# Nanobody substitutions at a helix-and-strand site on GlcG

A glutamate projects from a helix of the GlcG protein, its carboxylate offering hydrogen bonds to the loops of a 119-residue nanobody (VHH). No experimental measurements enter here: all structures and outcomes are computed predictions.

Target sequence: MILTDELCDKLCAAAKEKSREIGIDISFAISDENGLPRVYRRYGEALVLSITLVPGKAYTAAVTQCKTKDVAEAAAEGASLMAIQTNDPRITLVAGGYPLFADGKIAGGIGVGGGSEAQDCEIAEYVVSVFNEAIK

Starting nanobody: QVQLQESGGGLVQAGGSLRLSCAASGTFSNIASMGWYRQAPGKQREWVAGISYSGDTEYADFVKGRFTISRDNAKNTVFLQMNSLKPEDTAVYYCNRELSKYDVDAGPWGKGTQVTVSS

Predicted structure:
């Protein structure tokens, strides 16, 4: 198992560090490679809606192996995944979800929420970089 | 899972042009954001350009309007049109799915395609 408790703690710390640098409160979630929850952490006064959205972002990224932004584009009206939320209501079509890969294989997914789309993605991309460095 | 094959490289004089191609296959490769990366000898791999499923593009600052990324979703193929090439563009060019424009550590990587620009 690549997503050890220690690595999950490190990813949480990275998300918190980056959110403090930006000056916002966030929620952060990690799912394993099967979409099972590993971590949910609400920092400070992060937006209440993120309690449901952020775990969904982590889940979606893990099981689709795509950024939630990419899934959302493919689920637009007339696009191939338009009905995907009817099939699985846990699928979250909001940016801020990112898959984690080790040696080209899915290792899990993360989700960040509480700021603007750009802020959520900036934090998530930083966390991905910390993951990639840690598994070297 | 995702398989990547780059082609279209070669030797060209400064100021010349090349068009790179990337054939992608594998699960969800057709909806993923895709990017071009390059690695010169002795240097770290660096991001060059990215393109989303819907066709939104982004470029590294050093491109300065010289390169154009595009994709054909029906053929699951990504292209990099490279114009006004300079000797410093000499590198092996790779395509891959793009998670972050500055995260160059995640694999898998194909063999790449060599671009050599002579002065």
């Amino acid at each position: 198992m690549i997503l050890t408790d220690e690595l999950c703690d490190k990813l949480c710390a990275a998300a918190k560090e980056k959110s403090r640098e930006i000056g916002i409160d966030i929620s952060f979630a990690i799912s394993d490679e099967n979409g099972l929850p590993r971590v949910y952490r609400r920092y400070g006064e992060a937006l209440v809606l993120s309690i449901t959205l952020v775990p969904g972002k982590a889940y979606t990224a893990a099981v689709t192996q795509c950024k939630t932004k990419d899934v959302a584009e493919a689920a637009a009206e007339g696009a191939s995944l338009m009905a995907i939320q009817t099939n699985d209501p846990r699928i979250t079509l909001v940016a801020g979800g990112y898959p984690l890969f080790a040696d080209g294989k899915i290792a899990g997914g993360i989700g960040v929420g509480g700021g603007s789309e750009a802020q959520d993605c900036e934090i998530a991309e930083y966390v991905v970089s910390v993951f990639n460095e840690a598994i070297k | 899972q995702v398989q990547l094959q780059e082609s279209g490289g070669g030797l060209v004089q400064a100021g010349g042009s090349l068009r790179l191609s990337c054939a992608a296959s594998g699960t969800f490769s057709n909806i993923a954001s895709m990017g071009w990366y390059r690695q010169a000898p002795g240097k770290q791999r660096e991001w060059v350009a990215g393109i989303s499923y819907s066709g939104d593009t982004e470029y590294a600052d050093f491109v300065k309007g010289r390169f154009t990324i595009s994709r054909d979703n029906a053929k699951n193929t990504v292209f990099l049109q490279m114009n006004s090439l300079k000797p410093e563009d000499t590198a092996v060019y790779y395509c891959n799915r793009e998670l972050s424009k500055y995260d160059v550590d995640a694999g898998p990587w194909g063999k790449g395609t060599q671009v050599t620009v002579s002065s």

Numbering runs sequentially along each chain and follows no antibody scheme. The glutamate is target E73. At the start, CDR2 residues S52 and S54 hydrogen-bond to it, while Y53 rests against target E73 and A74. In CDR1, S33 bonds to target D70 and I31 lies against target C66 and A74. CDR3 stretches from target K67, across the strand residues P99 and F101, to E125, N132 and K136. Substitutions are always in the nanobody, and each round is compared with the parent, the best design so far.

## Round 1: Y53A + D103N + G107A

The calculation sees little difference. Binder A53 gives up the tyrosine's contacts with target E73 and A74, and binder N103 lies against target S129 instead of bonding to N132. Binder S54 loses its backbone bond to target E73. New contacts, from binder V2 to target G104 and binder T27 to target Q65, may compensate. The starting design remains the parent.

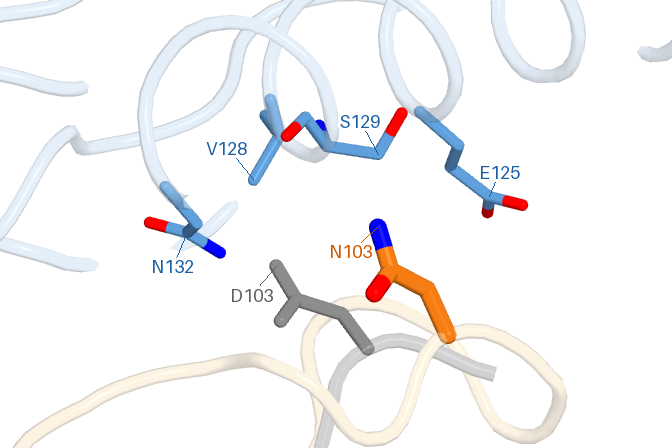
D103N near target E125, V128, S129 and N132, with the old side chain gray, the new one orange and target residues blue. The close-ups each come from a single predicted structure, whose polar contacts are dashed; only those that persist from model to model count as bonds in the text.

## Round 2: S52N + G107D

This variant is level with the parent by the score and is not kept. The longer binder N52 only grazes target E73, where serine made a hydrogen bond, and binder D107 just reaches target G104. Binder D105 loses its salt bridge to target K136, while binder A106 gains contact with target F101. That salt bridge therefore seems dispensable.

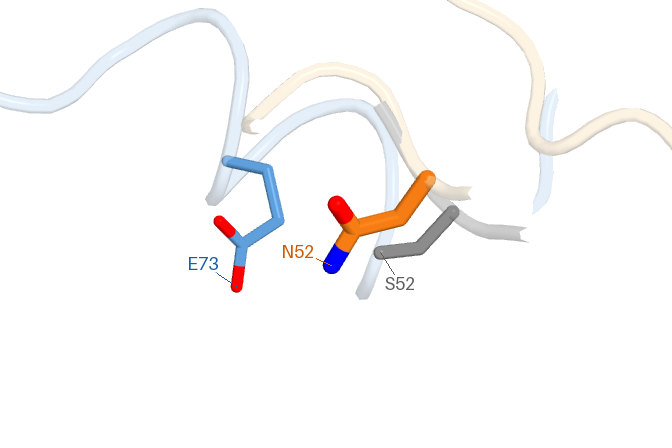
S52N beside target E73.

## Round 3: A32Y + R97M + D105W

The modelled interface deteriorates, and the nanobody cannot be placed reliably. In the parent, binder A32 skims target D70, R97 lies against target F101, and D105 pairs with target K136. Large rings at 32 and 105 may be hard to accommodate, but without a trustworthy pose the cause stays open.

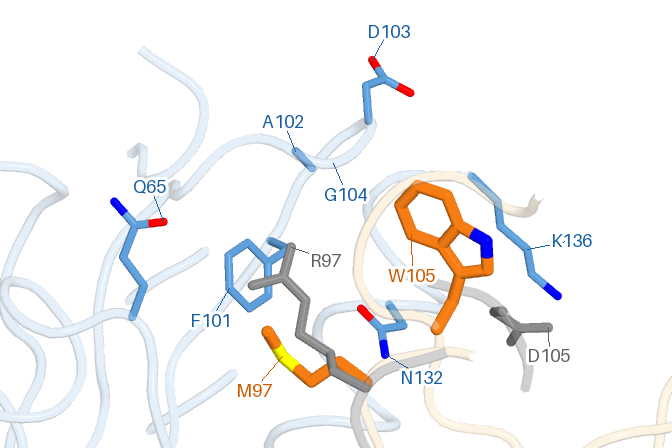
D105W and R97M laid onto the parent's pose, near target F101, N132 and K136.

## Round 4: I31F + A32T + A106S

This design is predicted to bind more tightly and becomes the parent. Binder F31 keeps isoleucine's contact with target A74 and trades C66 for L81, a nonpolar pairing that suits a phenyl ring. Binder T32 lightly touches target C66 and D70. The hydroxyl added at binder 106 turns a faint contact with target N132 into a hydrogen bond, and the backbone of binder L99 now bonds to target K67. Binder F28 leaves target T64. The ring and the new bonds plausibly share the credit.

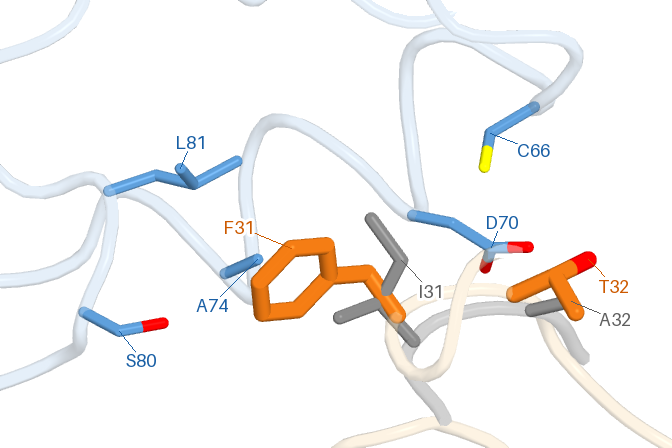
I31F and A32T among target C66, D70, A74, S80 and L81.

## Round 5: T32I + S52D + L99R

The calculation strongly disfavors this set and finds no dependable binding mode. Aspartate at binder 52 would face the negative charge of target E73, which serine had bonded. Arginine at binder 99 would bring positive charge near target K67, where leucine had covered target P99 and F101. Either repulsion could contribute, as could the larger residue at 32.

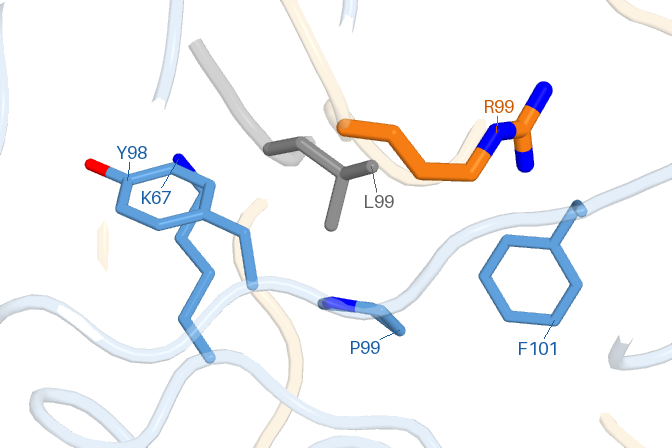
L99R near target K67, Y98, P99 and F101.

## Round 6: E98Y + D105Q + G107S

The modelled interface improves, and all three substitutions carry forward. Binder Y98 makes a backbone hydrogen bond to target K67, which the parent's glutamate only brushed. Binder Q105 keeps the contact with target N132 without a charge. Binder S107 bonds to the backbone of target D103 and G104, where glycine had no side chain to offer. A small hydroxyl appears well suited to this loop, though its effect is not isolated.

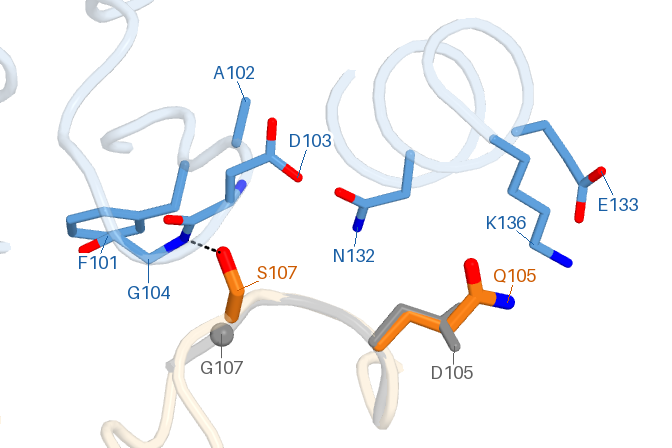
G107S and D105Q near target F101, D103, G104, N132 and K136.

## Round 7: Y53R + S100P + D103S

The variant is far inferior by the score, with its placement uncertain. It replaces binder Y53, which rested on target A74, binder S100, which met target E125, and binder D103, which bonded to target N132. Positions 53 and 103 tolerated other residues in round 1, so proline's restriction of the CDR3 backbone is a suspect, although arginine may also fit poorly over target A74.

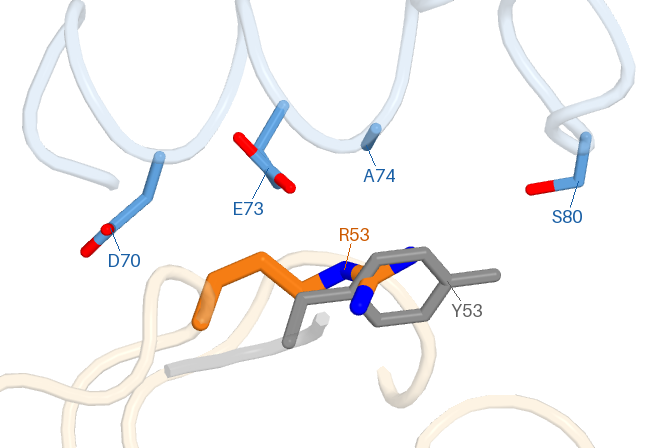
Y53R near target D70, E73, A74 and S80.

## Round 8: F31H + Y98H + Q105E

Much weaker binding is predicted. Binder H31 still lies against target A74 and L81 and even adds a hydrogen bond to S80. However, binder H98 loses the backbone bond to target K67, and binder E105 no longer holds contact with target N132. Those losses, perhaps with a more polar ring on a nonpolar patch, seem to outweigh the added bond.

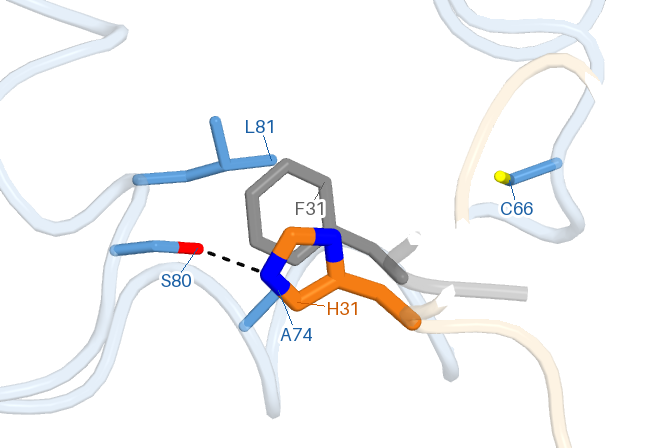
F31H beside target C66, A74, S80 and L81.

## Round 9: F31L + R97Y + L99D

The modelled interface deteriorates sharply and has no well-defined pose. Leucine at binder 31 removes the ring over target A74 and L81, and tyrosine replaces the flexible binder R97 beside target F101. Aspartate at binder 99 might seem a partner for target K67, but it sacrifices leucine's nonpolar contact with target P99, which may matter more.

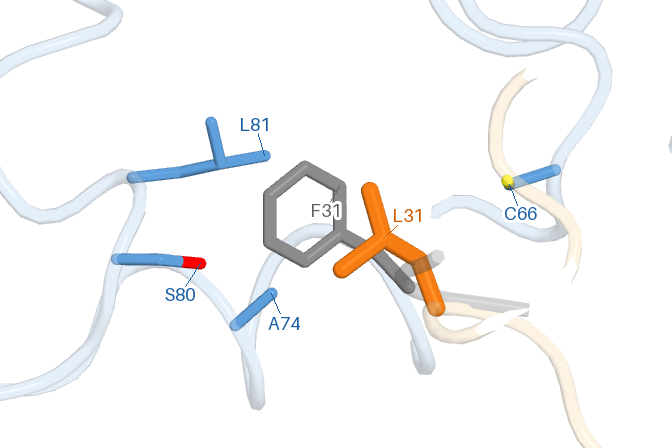
F31L near target C66, A74, S80 and L81.

## Round 10: F31M + T32V + S100N

These substitutions are heavily disfavored by the calculation, which cannot settle on a complex. Methionine at binder 31 lacks the flat ring that met target A74 and L81, valine at 32 removes a hydroxyl near target D70, and asparagine enlarges binder 100 beside target E125. The changes are modest, and no contacts are available to explain so large a drop.

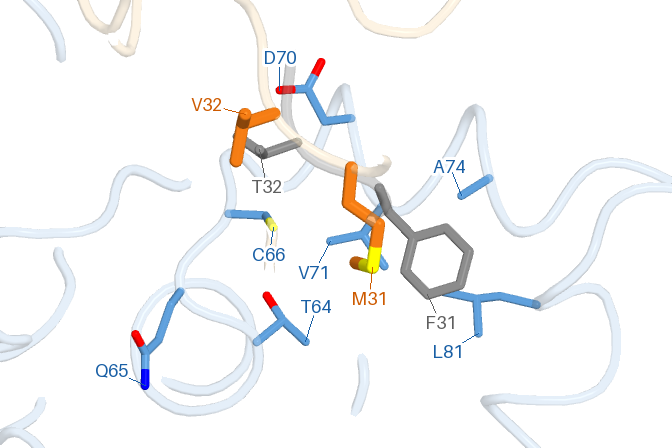
F31M and T32V near target C66, D70, V71, A74 and L81.

## Round 11: S29K + S54L + L99I

The design is predicted to bind more weakly. Binder L54 retains the backbone bond to target E73 but cannot supply serine's side-chain bond, leaving a hydrocarbon against a carboxylate. Binder I99 keeps its backbone bond to target K67 and its contact with P99, while shifting its packing from K67 to F101. Binder K29 gains contact with target C66, but binder Q105, S107 and P108 all lose packing. The missing hydroxyl and looser CDR3 are likely costs.

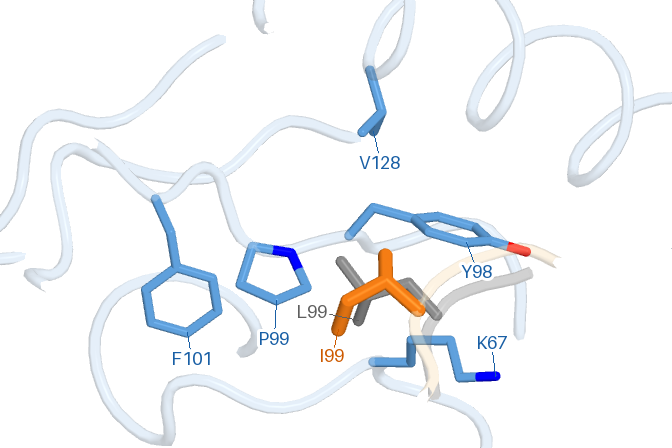
L99I among target K67, Y98, P99, F101 and V128.

## Round 12: F31W + Y53F + R97L

By the score, this variant is far inferior. Binder W31 adds target C66 to its contacts with A74 and L81, and binder F53 stays on target A74. Binder L97, however, loses target F101, binder Y98 loses its bond to target K67, and binder Q105 leaves target N132. Arginine's long side chain may help seat CDR3, though tryptophan could also be shifting the nanobody.

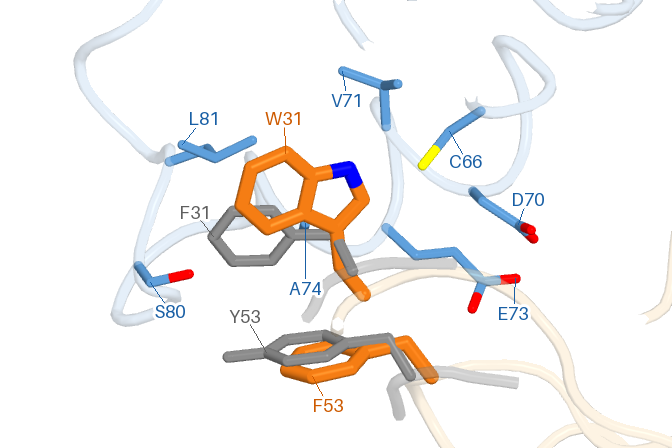
F31W and Y53F near target C66, E73, A74, S80 and L81.

## Round 13: N30R + Y102D

The calculation favors this pair, which joins the parent. Binder position 30 has no persistent target contact before or after, and binder D102 drops the tyrosine's faint contact with target E125. The contacts do not explain the gain; an effect on loop shape or overall electrostatics is possible.

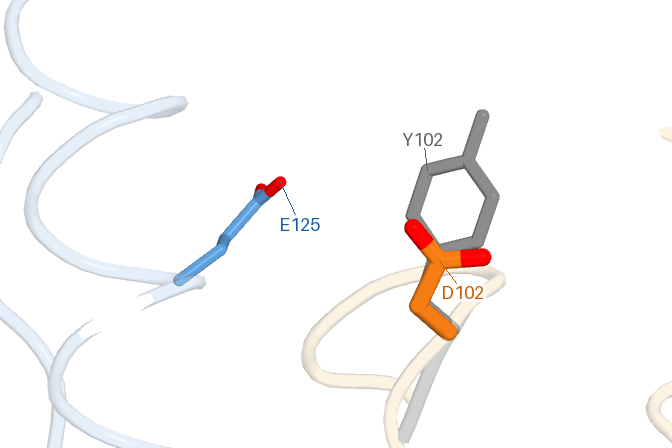
Y102D near target E125.

## Round 14: Y53W + Y98F + V104T

Tighter binding is predicted, and this becomes the parent. Binder W53 stays on target A74 and exchanges tyrosine's hydrogen bond to S80 for a backbone bond to E73, while binder S54 now also rests against that glutamate. Binder F98 preserves the backbone bond to target K67, so the tyrosine hydroxyl seems unnecessary. Binder 104 stays clear of the target, and binder L99 and S107 lose some packing. A snugger CDR2 is a plausible source of the gain.

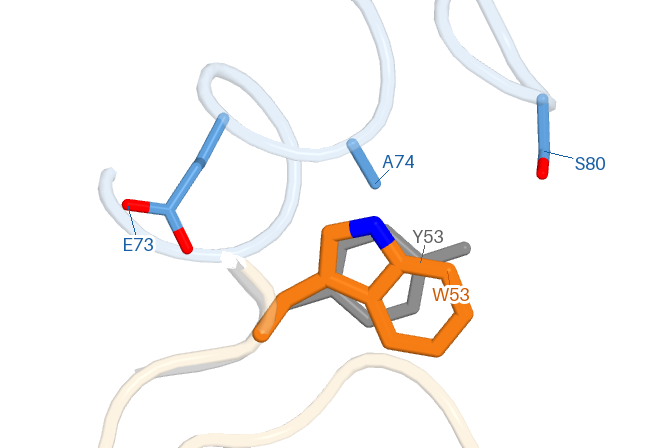
Y53W beside target E73, A74 and S80.

## Round 15: S33R + S52G

The modelled interface deteriorates. Binder R33 forms salt bridges with target D70 and E73, but it gives up serine's hydrogen bonds to D70 and approaches the positive target K67. Binder G52 loses target E73. Binder W53, F98 and D103 also lose their bonds to target E73, K67 and N132, respectively. Small hydroxyls appear to serve this acidic helix better than a long counter-charge paired with glycine.

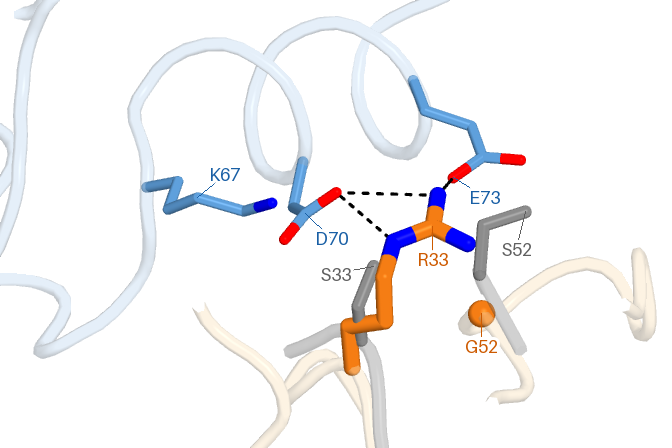
S33R and S52G near target K67, D70 and E73.

## Round 16: R97T + S100R + Q105S

This combination is strongly disfavored, and no reliable pose emerges. Shorter side chains at binder 97 and 105 may fail to reach target F101 and N132. Arginine at binder 100 could in principle pair with target E125, but it is far bulkier than the serine that fitted there.

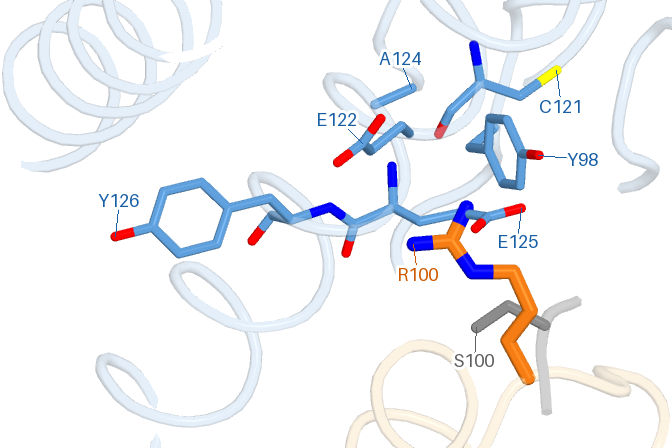
S100R laid onto the parent's pose, near target Y98, E122, E125 and Y126.

## Round 17: S52V + S54D + P108S

The variant is predicted to bind much more weakly. Binder V52 only grazes target D70 and E73. Binder D54 loses serine's hydrogen bonds and sets a negative charge beside target E73, and the backbone bond from binder W53 disappears too. Binder S108 lies against target D103, where proline met target G104. Lost bonding and charge repulsion at the glutamate are the likeliest explanation.

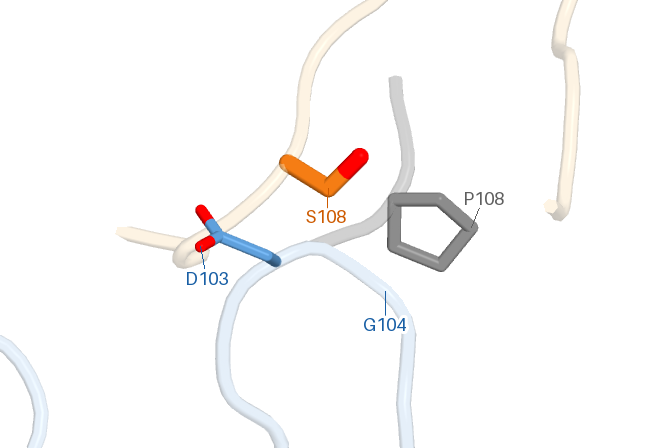
P108S beside target D103 and G104.

## The resulting design

The round 14 design is the best overall, far superior to the start by the score, with a confidently predicted interface. It carries N30R + I31F + A32T + Y53W + E98F + Y102D + V104T + D105Q + A106S + G107S.

Final nanobody: QVQLQESGGGLVQAGGSLRLSCAASGTFSRFTSMGWYRQAPGKQREWVAGISWSGDTEYADFVKGRFTISRDNAKNTVFLQMNSLKPEDTAVYYCNRFLSKDDTQSSPWGKGTQVTVSS

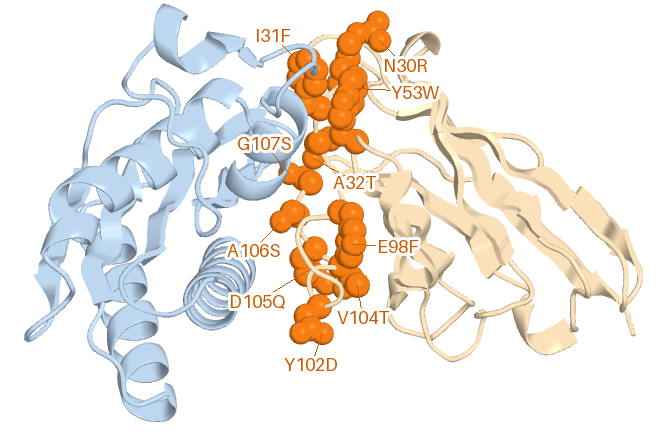
The final complex, with the target pale blue, the nanobody pale orange and side chains that differ from the start as orange spheres.

## What GlcG wants from a binder

At the acidic helix, the predictions favor small hydrogen-bond donors: binder S33 for target D70, and binder S52 and S54 for target E73. Alongside them, they favor binder F31 over target A74 and L81, and binder W53 over target A74. Ring size alone is no guide, since the variant with tryptophan at 31 fares poorly.

In CDR3, they favor R97 against target F101, L99 against target P99, and a backbone at F98 and L99 that bonds to target K67. Binder S100 keeps a compact contact with target E125. Polar side chains at binder D103, Q105 and S106 surround target N132, and binder S107 bonds to the backbone of target D103 and G104.

Every round changes several positions, so these preferences are inferences. The predictions argue against aspartate at binder 52 or 54, charge at 99, and replacing R97 or S100. They also discourage adding a salt bridge or hydrogen bond at the expense of the backbone bonds to target K67 and E73.